Substitutions in a nanobody designed against a Clostridium DUF3168 protein

The target is a DUF3168 domain-containing protein from Clostridium.

Target sequence: MQDNTEIFTILNAIASTEYQYPQSLVTASTNGQGVPADFFPVISYFDSNHNAMQYQDGKSIIEDIEYTVDVWERANPNTGELISIYSNVDKALRDNGYRRITFANLYETVTQINHYSMRYKKAFEET

Starting nanobody, numbered sequentially along the chain: QVQLQESGGGLVQPGGSLRLSCAASGTANLRYGAGWYRQAPGKERELVASINYNGYTKYAESVEGRFTISRDNVKNTLYLQMNSLKPEDTAMYYCRDYFTRSWGQGTQVTVSS

Modelled complex:
């Protein structure tokens, strides 16, 4: 079973660990809860689907894994600075063989947050 | 309300070991991510090790292979096992809770012969 070590390594180079959160926590934090001025940008990722292709010769199994990747960006309320990373995330994943399936730019008008929701697939061989 | 309490620092000879602990209370929740940082006098605070919400870890190059970050989600406690300590590891070590972006007060580690 492919773990998330590769995607973690790629994304950690763009958004270090303190900016990586589960989707549910980001959603709860943005619904009017106090977050630090420098909370954004943040990334959430998880493997959302596994399509196994099995070879009965016992040598290898290929899995086509789907990843859900979300990026939230908002201008710092104290400085006005907007740090934008979503295009770097998309490029880094595509450059490493992750095939983009969907891209949505979801602007959250109440919280003034740019929410980029993306999905990727990549096939992995397990030996 | 957030409290982060580091402990386990001290004076140790080169090659020795220490285990740092960081107990979190209040709104801090280390299961969403946390890290250890250090600051030597006159230098900027730097990342030593971090662990994300999925359990993946990142280490500073200078400590990789010698230090191990871990956490106990039941006790809401973060650990740093430091082996093969060197004089250049001498610093004040800080715990950071990524959920609240809060810092502890620090614990001093001094490595000298």
């Amino acid at each position: 079973m492919q773990d998330n070590t590769e995607i973690f390594t790629i994304l950690n180079a763009i958004a270090s660990t303190e900016y990586q959160y589960p989707q549910s926590l980001v959603t709860a934090s943005t619904n009017g809860q106090g977050v630090p001025a420098d909370f954004f940008p943040v990334i959430s990722y998880f493997d959302s689907n596994h399509n196994a292709m099995q070879y009965q010769d016992g040598k290898s199994i290929i899995e086509d894994i789907e990843y859900t990747v979300d990026v939230w960006e908002r201008a710092n309320p104290n400085t006005g600075e907007l740090i934008s990373i979503y295009s770097n995330v998309d490029k880094a994943l595509r450059d490493n063989g992750y095939r983009r399936i969907t891209f949505a730019n979801l602007y959250e008008t109440v919280t003034q947050i740019n929410h980029y929701s993306m999905r990727y697939k990549k096939a992995f061989e397990e030996t | 309300q957030v409290q982060l309490q580091e402990s386990g620092g001290g004076l140790v000879q080169p090659g020795g070991s220490l285990r740092l602990s960081c107990a979190a209370s209040g709104t801090a929740n280390l299961r969403y991510g946390a890290g250890w940082y250090r600051q030597a006098p006159g230098k900027e605070r730097e990342l030593v090790a971090s662990i994300n919400y999925n359990g993946y870890t990142k280490y500073a190059e200078s400590v990789e292979g010698r230090f191990t970050i871990s956490r106990d989600n039941v006790k809401n406690t973060l650990y740093l096992q430091m082996n093969s300590l060197k004089p250049e590891d001498t610093a004040m070590y800080y715990c950071r809770d990524y959920f609240t972006r809060s810092w502890g007060q620090g614990t001093q580690v001094t490595v000298s012969s």

Every structure here is a prediction, and every outcome is computed from the modelled interface rather than measured.

The first trial puts leucine in place of Tyr53, in the nanobody's CDR2, and is computed to be strongly unfavorable. The tyrosine lies against the target's Gln20, Tyr21 and Pro22 and hydrogen bonds to the backbone of its Tyr45. With leucine, no reliable binding pose emerges. Leucine is hydrophobic, but it lacks the flat ring and the hydroxyl, and either loss could matter.

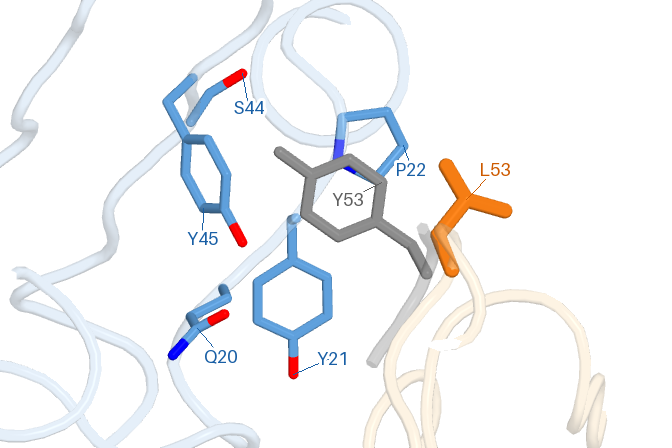
Leucine (orange) in place of Tyr53 (gray), overlaid on the earlier pose, with target Gln20, Tyr21, Pro22 and Tyr45 (blue). Dashes in these pictures mark polar contacts in a single prediction; the text follows the consensus of the predictions, so the two can differ.

Next comes alanine in place of Tyr53, which is also expected to hurt badly. The nanobody again cannot be placed with confidence. A methyl group presumably covers little of the target surface from Gln20 to Pro22, and it cannot hydrogen bond.

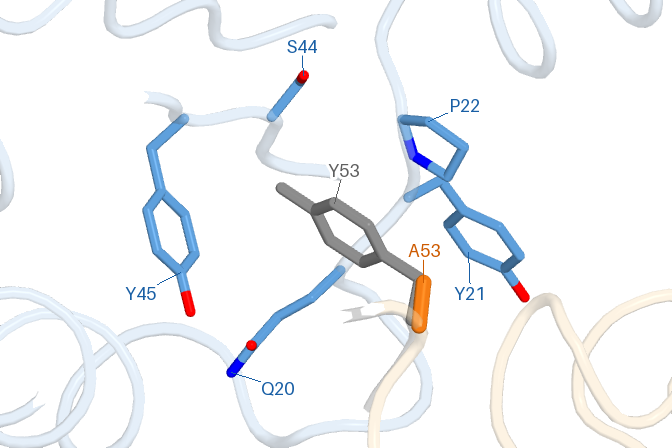
Alanine in place of Tyr53, overlaid on the earlier pose, with target Gln20, Tyr21, Pro22 and Tyr45.

In CDR3, valine in place of Arg96 is computed to be highly unfavorable. The arginine only grazes the target's Glu18, yet the variant has no dependable pose. So faint a contact hardly explains the result, although a positive charge near that glutamate may contribute even without close packing.

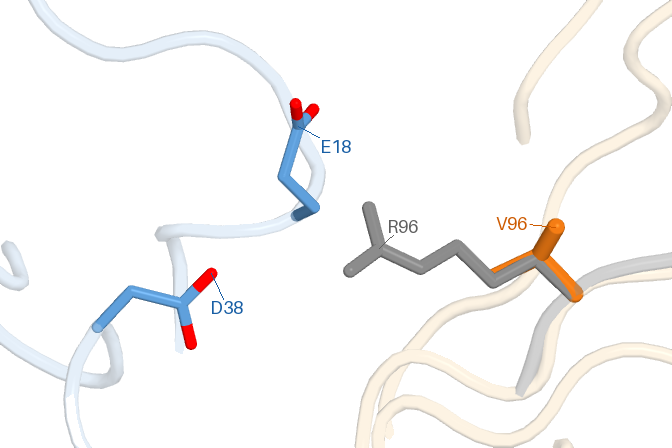
Valine in place of Arg96, overlaid on the earlier pose, with target Glu18 and Asp38.

Back in CDR2, alanine in place of Tyr56 is expected to hurt a great deal. The tyrosine rests on the target's Asn4, Thr5 and Phe8 and hydrogen bonds to the Asn4 backbone. Cutting it down leaves the complex uncertain, which suggests that this patch needs a side chain long enough to reach it.

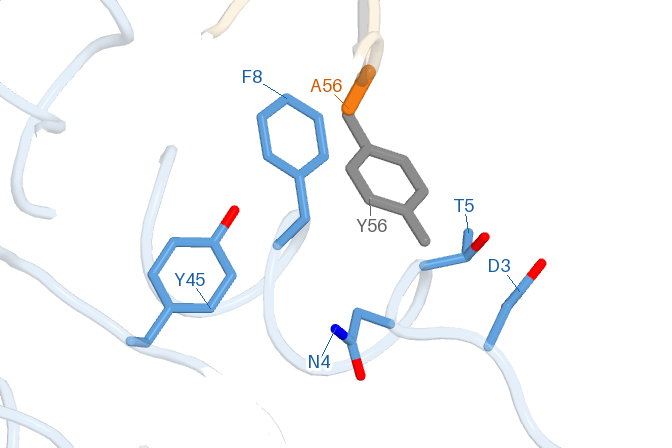
Alanine in place of Tyr56, overlaid on the earlier pose, with target Asn4, Thr5 and Phe8.

Now we take tyrosine in place of Phe99, in CDR3, a substitution computed to be favorable. Both rings sit against the target's Leu25, so the contacts do not explain the gain. Possibly the added hydroxyl suits a ring edge that is partly exposed to water. This design becomes the current lead, and Tyr99 is carried forward.

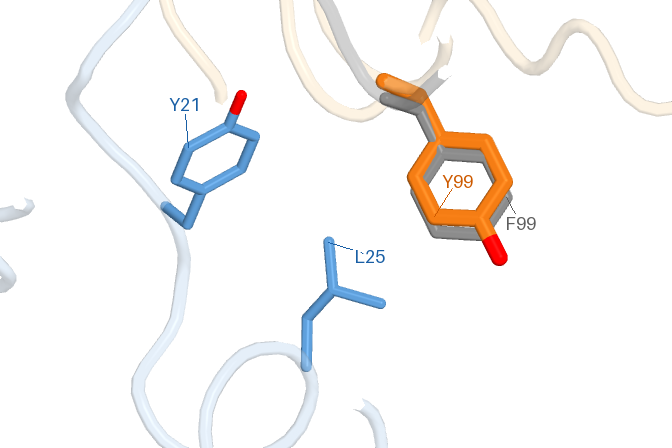
Tyrosine in place of Phe99, with target Tyr21 and Leu25.

On that background, glycine in place of Tyr53 is computed to be very unfavorable. Glycine has no side chain to lay over the target's Gln20, Tyr21 and Pro22 or to reach its Tyr45 backbone, and no convincing pose is found. It may also loosen CDR2, but after leucine and alanine, the missing tyrosine is the simplest explanation.

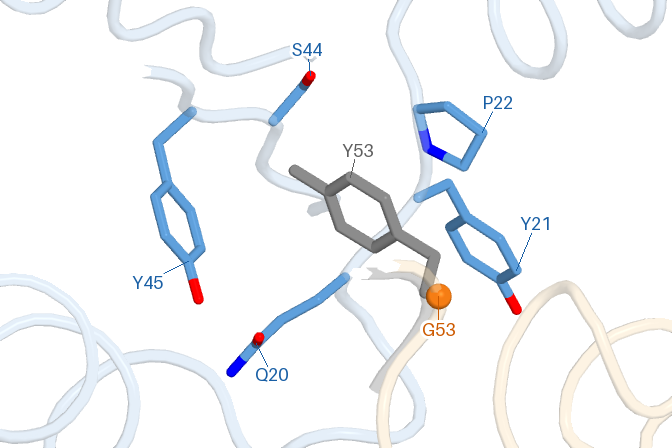
Glycine in place of Tyr53, overlaid on the earlier pose, with target Gln20, Tyr21, Pro22 and Tyr45.

Glutamine in place of Arg101, in CDR3, is expected to hurt severely. In the current lead, this arginine forms a salt bridge with the target's Asp38 and lies along its Tyr19 and Phe39. It also hydrogen bonds to target Tyr21 and to the backbone of Glu18, Asp38 and Phe39. The variant's placement is uncertain, probably because a shorter, neutral amide cannot sustain the network that the charged guanidinium group organizes.

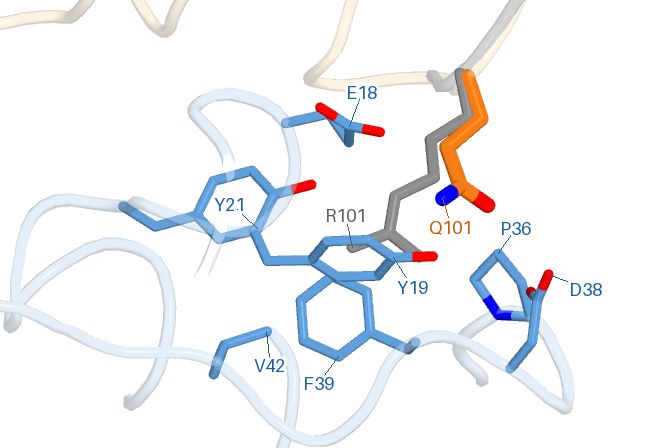
Glutamine in place of Arg101, overlaid on the earlier pose, with target Glu18, Tyr19, Tyr21, Asp38 and Phe39.

Staying in CDR3, phenylalanine in place of Tyr98 is computed to be unfavorable. Either residue contacts the target's Thr17 and Glu18 and hydrogen bonds through its own backbone to target Tyr21. These unchanged contacts leave the loss unexplained. Since only the hydroxyl is gone, we might infer that a polar tip suits these polar neighbors.

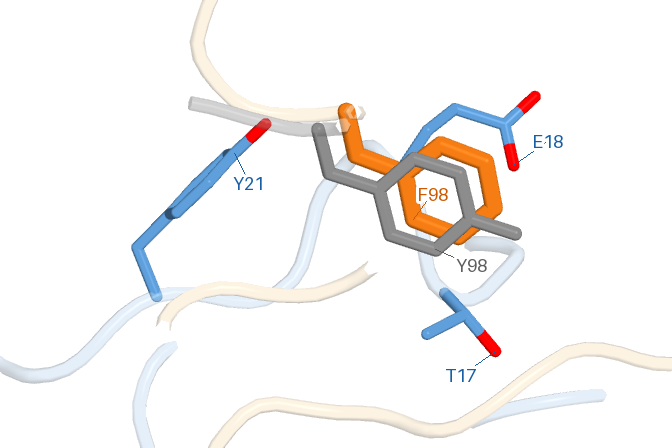
Phenylalanine in place of Tyr98, with target Thr17, Glu18 and Tyr21.

Over in CDR1, arginine in place of Tyr32 is expected to hurt. The tyrosine covers the target's Pro22 and Leu25, whereas arginine keeps only Leu25. Elsewhere, the nanobody's Tyr99 picks up contact with target Tyr21 and Phe39, while its Arg101 loses the hydrogen bond to the target's Asp38 backbone. Aromatic rings stack well on proline, so the cost may come from uncovering Pro22, from disturbing Arg101, or from both.

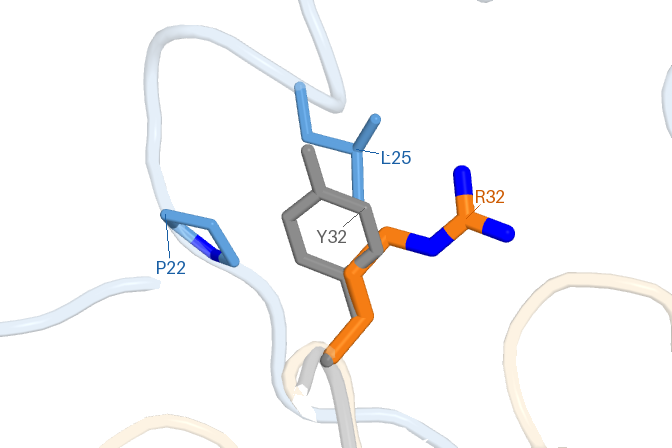
Arginine in place of Tyr32, with target Pro22 and Leu25.

The next trial, isoleucine in place of Asn54 in CDR2, is computed to be unfavorable. Asparagine only brushes the target's Tyr45, whereas isoleucine settles against it, and the nanobody's Lys58 now leans on target Phe8. The added packing does not account for a loss. Perhaps this turn of the loop tolerates a small polar residue better than a bulky hydrophobic one.

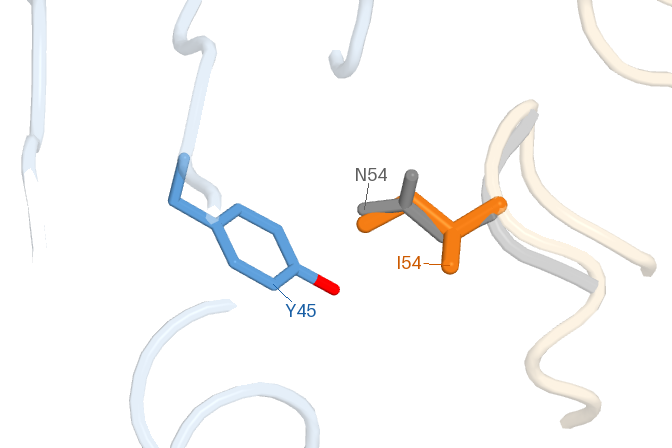
Isoleucine in place of Asn54, with target Tyr45.

Histidine in place of Tyr56, also in CDR2, is expected to help. It gives up tyrosine's contact with the target's Thr5, but stays against Asn4 and Phe8 and keeps the hydrogen bond to the Asn4 backbone. It adds hydrogen bonds to the target's Asp3 backbone and to Tyr45, whose ring now touches both the histidine and the nanobody's Asn54. The compact imidazole, with nitrogens that can donate and accept hydrogen bonds, seems well matched to this partly polar, partly aromatic site. His56 joins Tyr99 in the current lead.

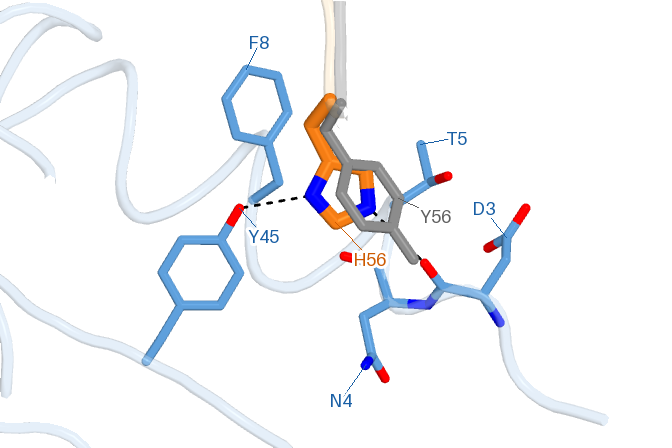
Histidine in place of Tyr56, with target Asp3, Asn4, Thr5, Phe8 and Tyr45.

With isoleucine in place of His56, the result is computed to be strongly unfavorable. Isoleucine still touches the target's Asn4 and Phe8, but the packing against Tyr45 disappears along with all of histidine's hydrogen bonds. Hydrophobic contact alone appears to be insufficient here.

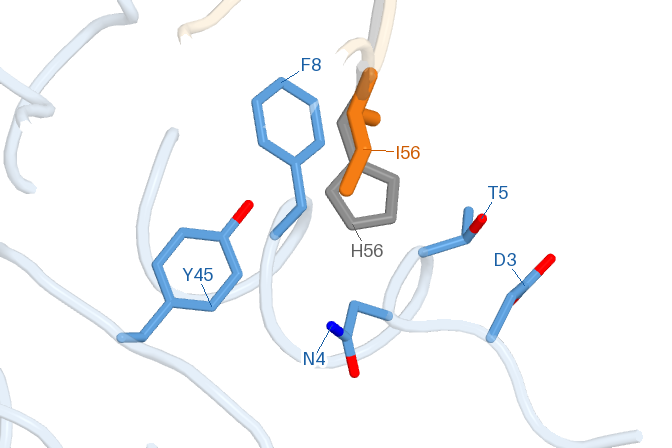
Isoleucine in place of His56, with target Asp3, Asn4, Phe8 and Tyr45.

Phenylalanine in place of Asn54 is expected to hurt greatly. In the current lead, the asparagine both nestles against the target's Tyr45 and hydrogen bonds to its backbone. The variant yields no trustworthy pose. A phenyl ring has no polar group to offer and may crowd the site, a reading consistent with isoleucine at this position.

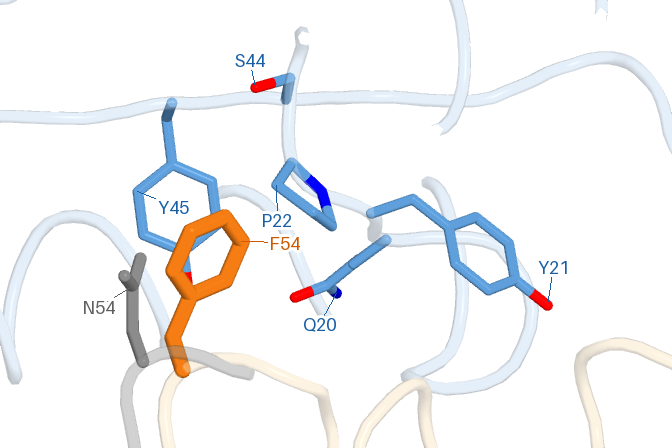
Phenylalanine in place of Asn54, with target Gln20, Tyr21, Pro22, Ser44 and Tyr45.

Leucine in place of Ile51, in CDR2, is computed to be essentially neutral. Each makes only glancing contact with the target's Thr17, so exchanging these equally sized hydrophobic residues probably leaves the interface much as it is. The current lead keeps Ile51.

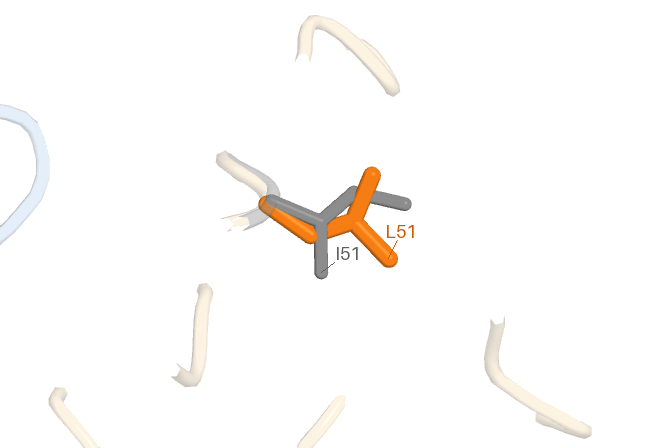
Leucine in place of Ile51, with no target residue near enough to draw.

Returning to CDR3, lysine in place of Tyr98 is expected to hurt badly. The tyrosine lies across the target's Thr17 and Glu18, with its backbone bonded to target Tyr21. Lysine could in principle pair with the glutamate, but no reliable complex is predicted. Phenylalanine's milder penalty suggests that the ring provides much of the support here, perhaps by holding the backbone in position.

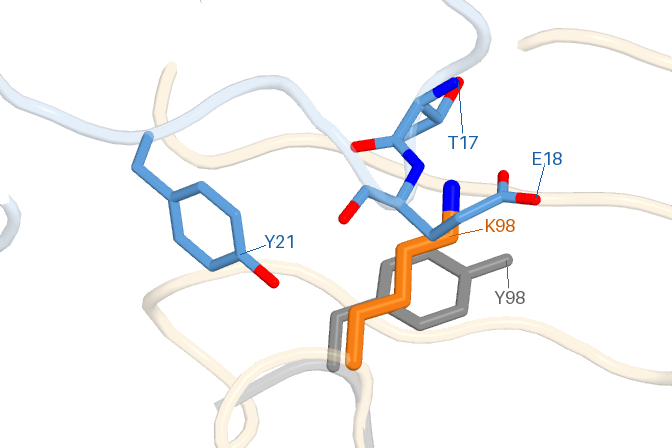
Lysine in place of Tyr98, overlaid on the earlier pose, with target Thr17, Glu18 and Tyr21.

Valine in place of Tyr53 is computed to be highly unfavorable. As with the other replacements at this CDR2 position, the pose becomes uncertain. A short, branched side chain presumably cannot span the target's Gln20, Tyr21 and Pro22, and it has no hydroxyl for the Tyr45 backbone.

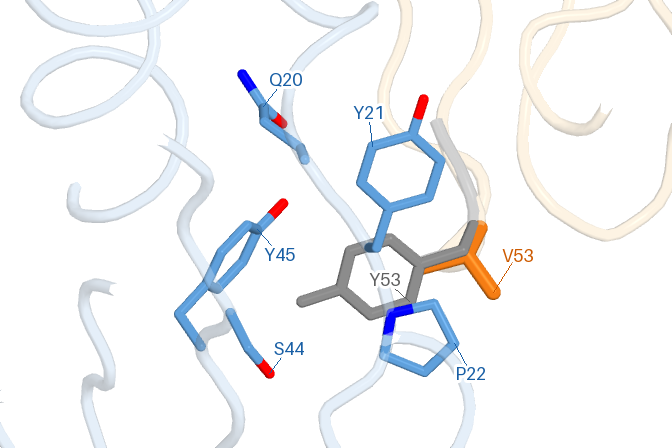
Valine in place of Tyr53, overlaid on the earlier pose, with target Gln20, Tyr21, Pro22 and Tyr45.

Then we have glutamine in place of His56, which is expected to hurt severely. Glutamine preserves the hydrogen bonds to the target's Tyr45 and Asn4 backbone, and it still touches Phe8 and Tyr45. However, it loses the bond to the Asp3 backbone and the packing against Asn4, and the nanobody's Asn54 no longer rests on target Tyr45. A flexible amide seems to copy some of histidine's polarity without the fit of its rigid ring.

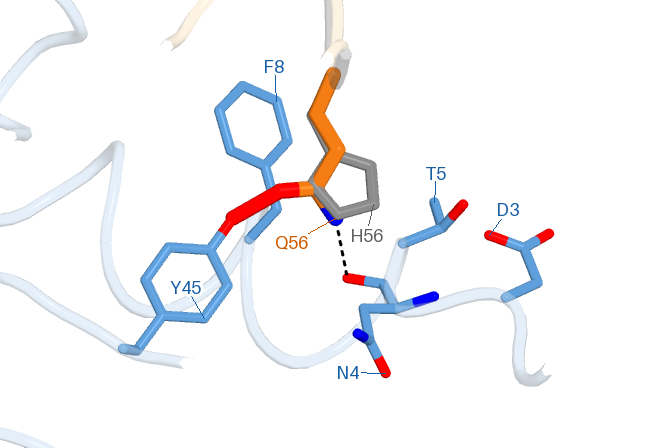
Glutamine in place of His56, with target Asp3, Asn4, Phe8 and Tyr45.

Alanine in place of Lys58, farther along CDR2, is computed to be favorable. In the current lead the lysine merely skims the target's Phe8 and Asn12, whereas alanine sits directly against Phe8. Removing a long, charged chain may let that hydrophobic ring approach more comfortably. Ala58 is kept in the current lead.

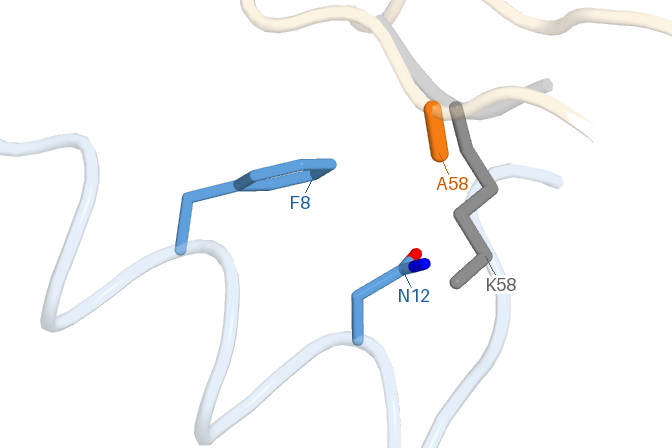
Alanine in place of Lys58, with target Phe8 and Asn12.

Glutamine in place of Arg96, in CDR3, is expected to hurt a great deal. In the current lead, the arginine forms a salt bridge with the target's Glu18. Neutral glutamine cannot do so, and the variant has no dependable pose. Valine and glutamine differ in polarity but fare alike, which points to arginine's charge or reach as the important feature.

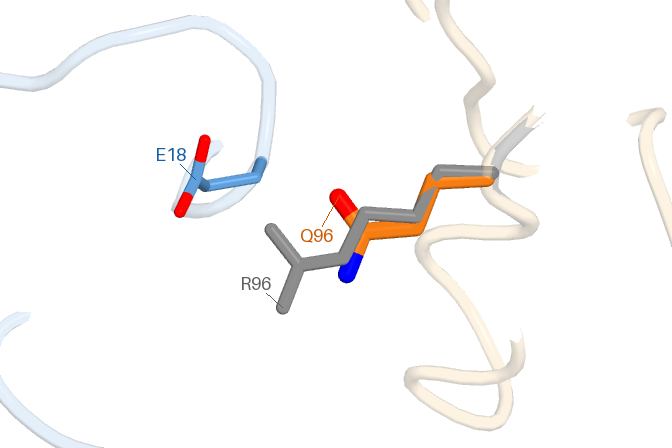
Glutamine in place of Arg96, overlaid on the earlier pose, with target Glu18.

The best design overall carries histidine in place of Tyr56, alanine in place of Lys58 and tyrosine in place of Phe99. Together these are computed to be strongly favorable relative to the start, and the interface is predicted with confidence.

Final nanobody: QVQLQESGGGLVQPGGSLRLSCAASGTANLRYGAGWYRQAPGKERELVASINYNGHTAYAESVEGRFTISRDNVKNTLYLQMNSLKPEDTAMYYCRDYYTRSWGQGTQVTVSS

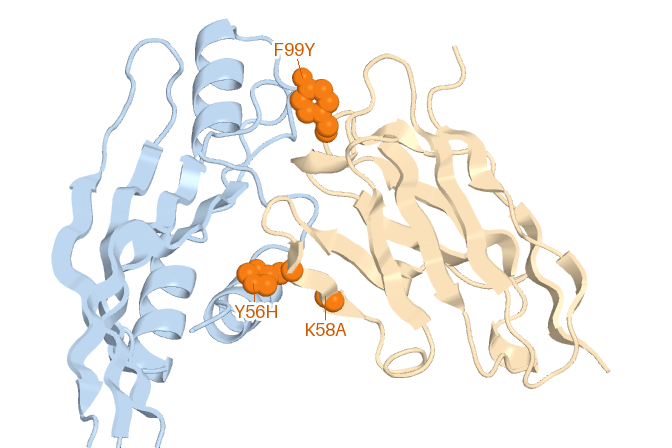
The whole final complex, with the target in pale blue, the nanobody in pale orange and the side chains that differ from the start as orange spheres.

So what does this target want from a binder? In CDR2, the predictions favor rings that both pack and hydrogen bond: tyrosine at 53, over the target's Gln20 to Pro22, and histidine at 56, among its Asp3, Asn4, Phe8 and Tyr45. They favor smaller neighbors, with asparagine at 54 beside target Tyr45 and alanine at 58 against target Phe8. The nanobody's Ser50 hydrogen bonds to target Thr17, and its Asn52 to target Gln20 and Tyr45, though no trial tests either position.

In CDR3, the predictions favor arginine at 96, paired with the target's Glu18, and at 101, engaging its Glu18 backbone, Tyr19, Tyr21 and Phe39. They prefer tyrosine to phenylalanine at both 98, against target Thr17 and Glu18, and 99, against target Leu25. In CDR1, they prefer tyrosine to arginine at 32, over the target's Pro22 and Leu25.

What the predictions discourage is trading the nanobody's rings at 53, 56 or 98 for small, aliphatic or flexible residues, neutralizing Arg96 or Arg101, and putting hydrophobic bulk at 54.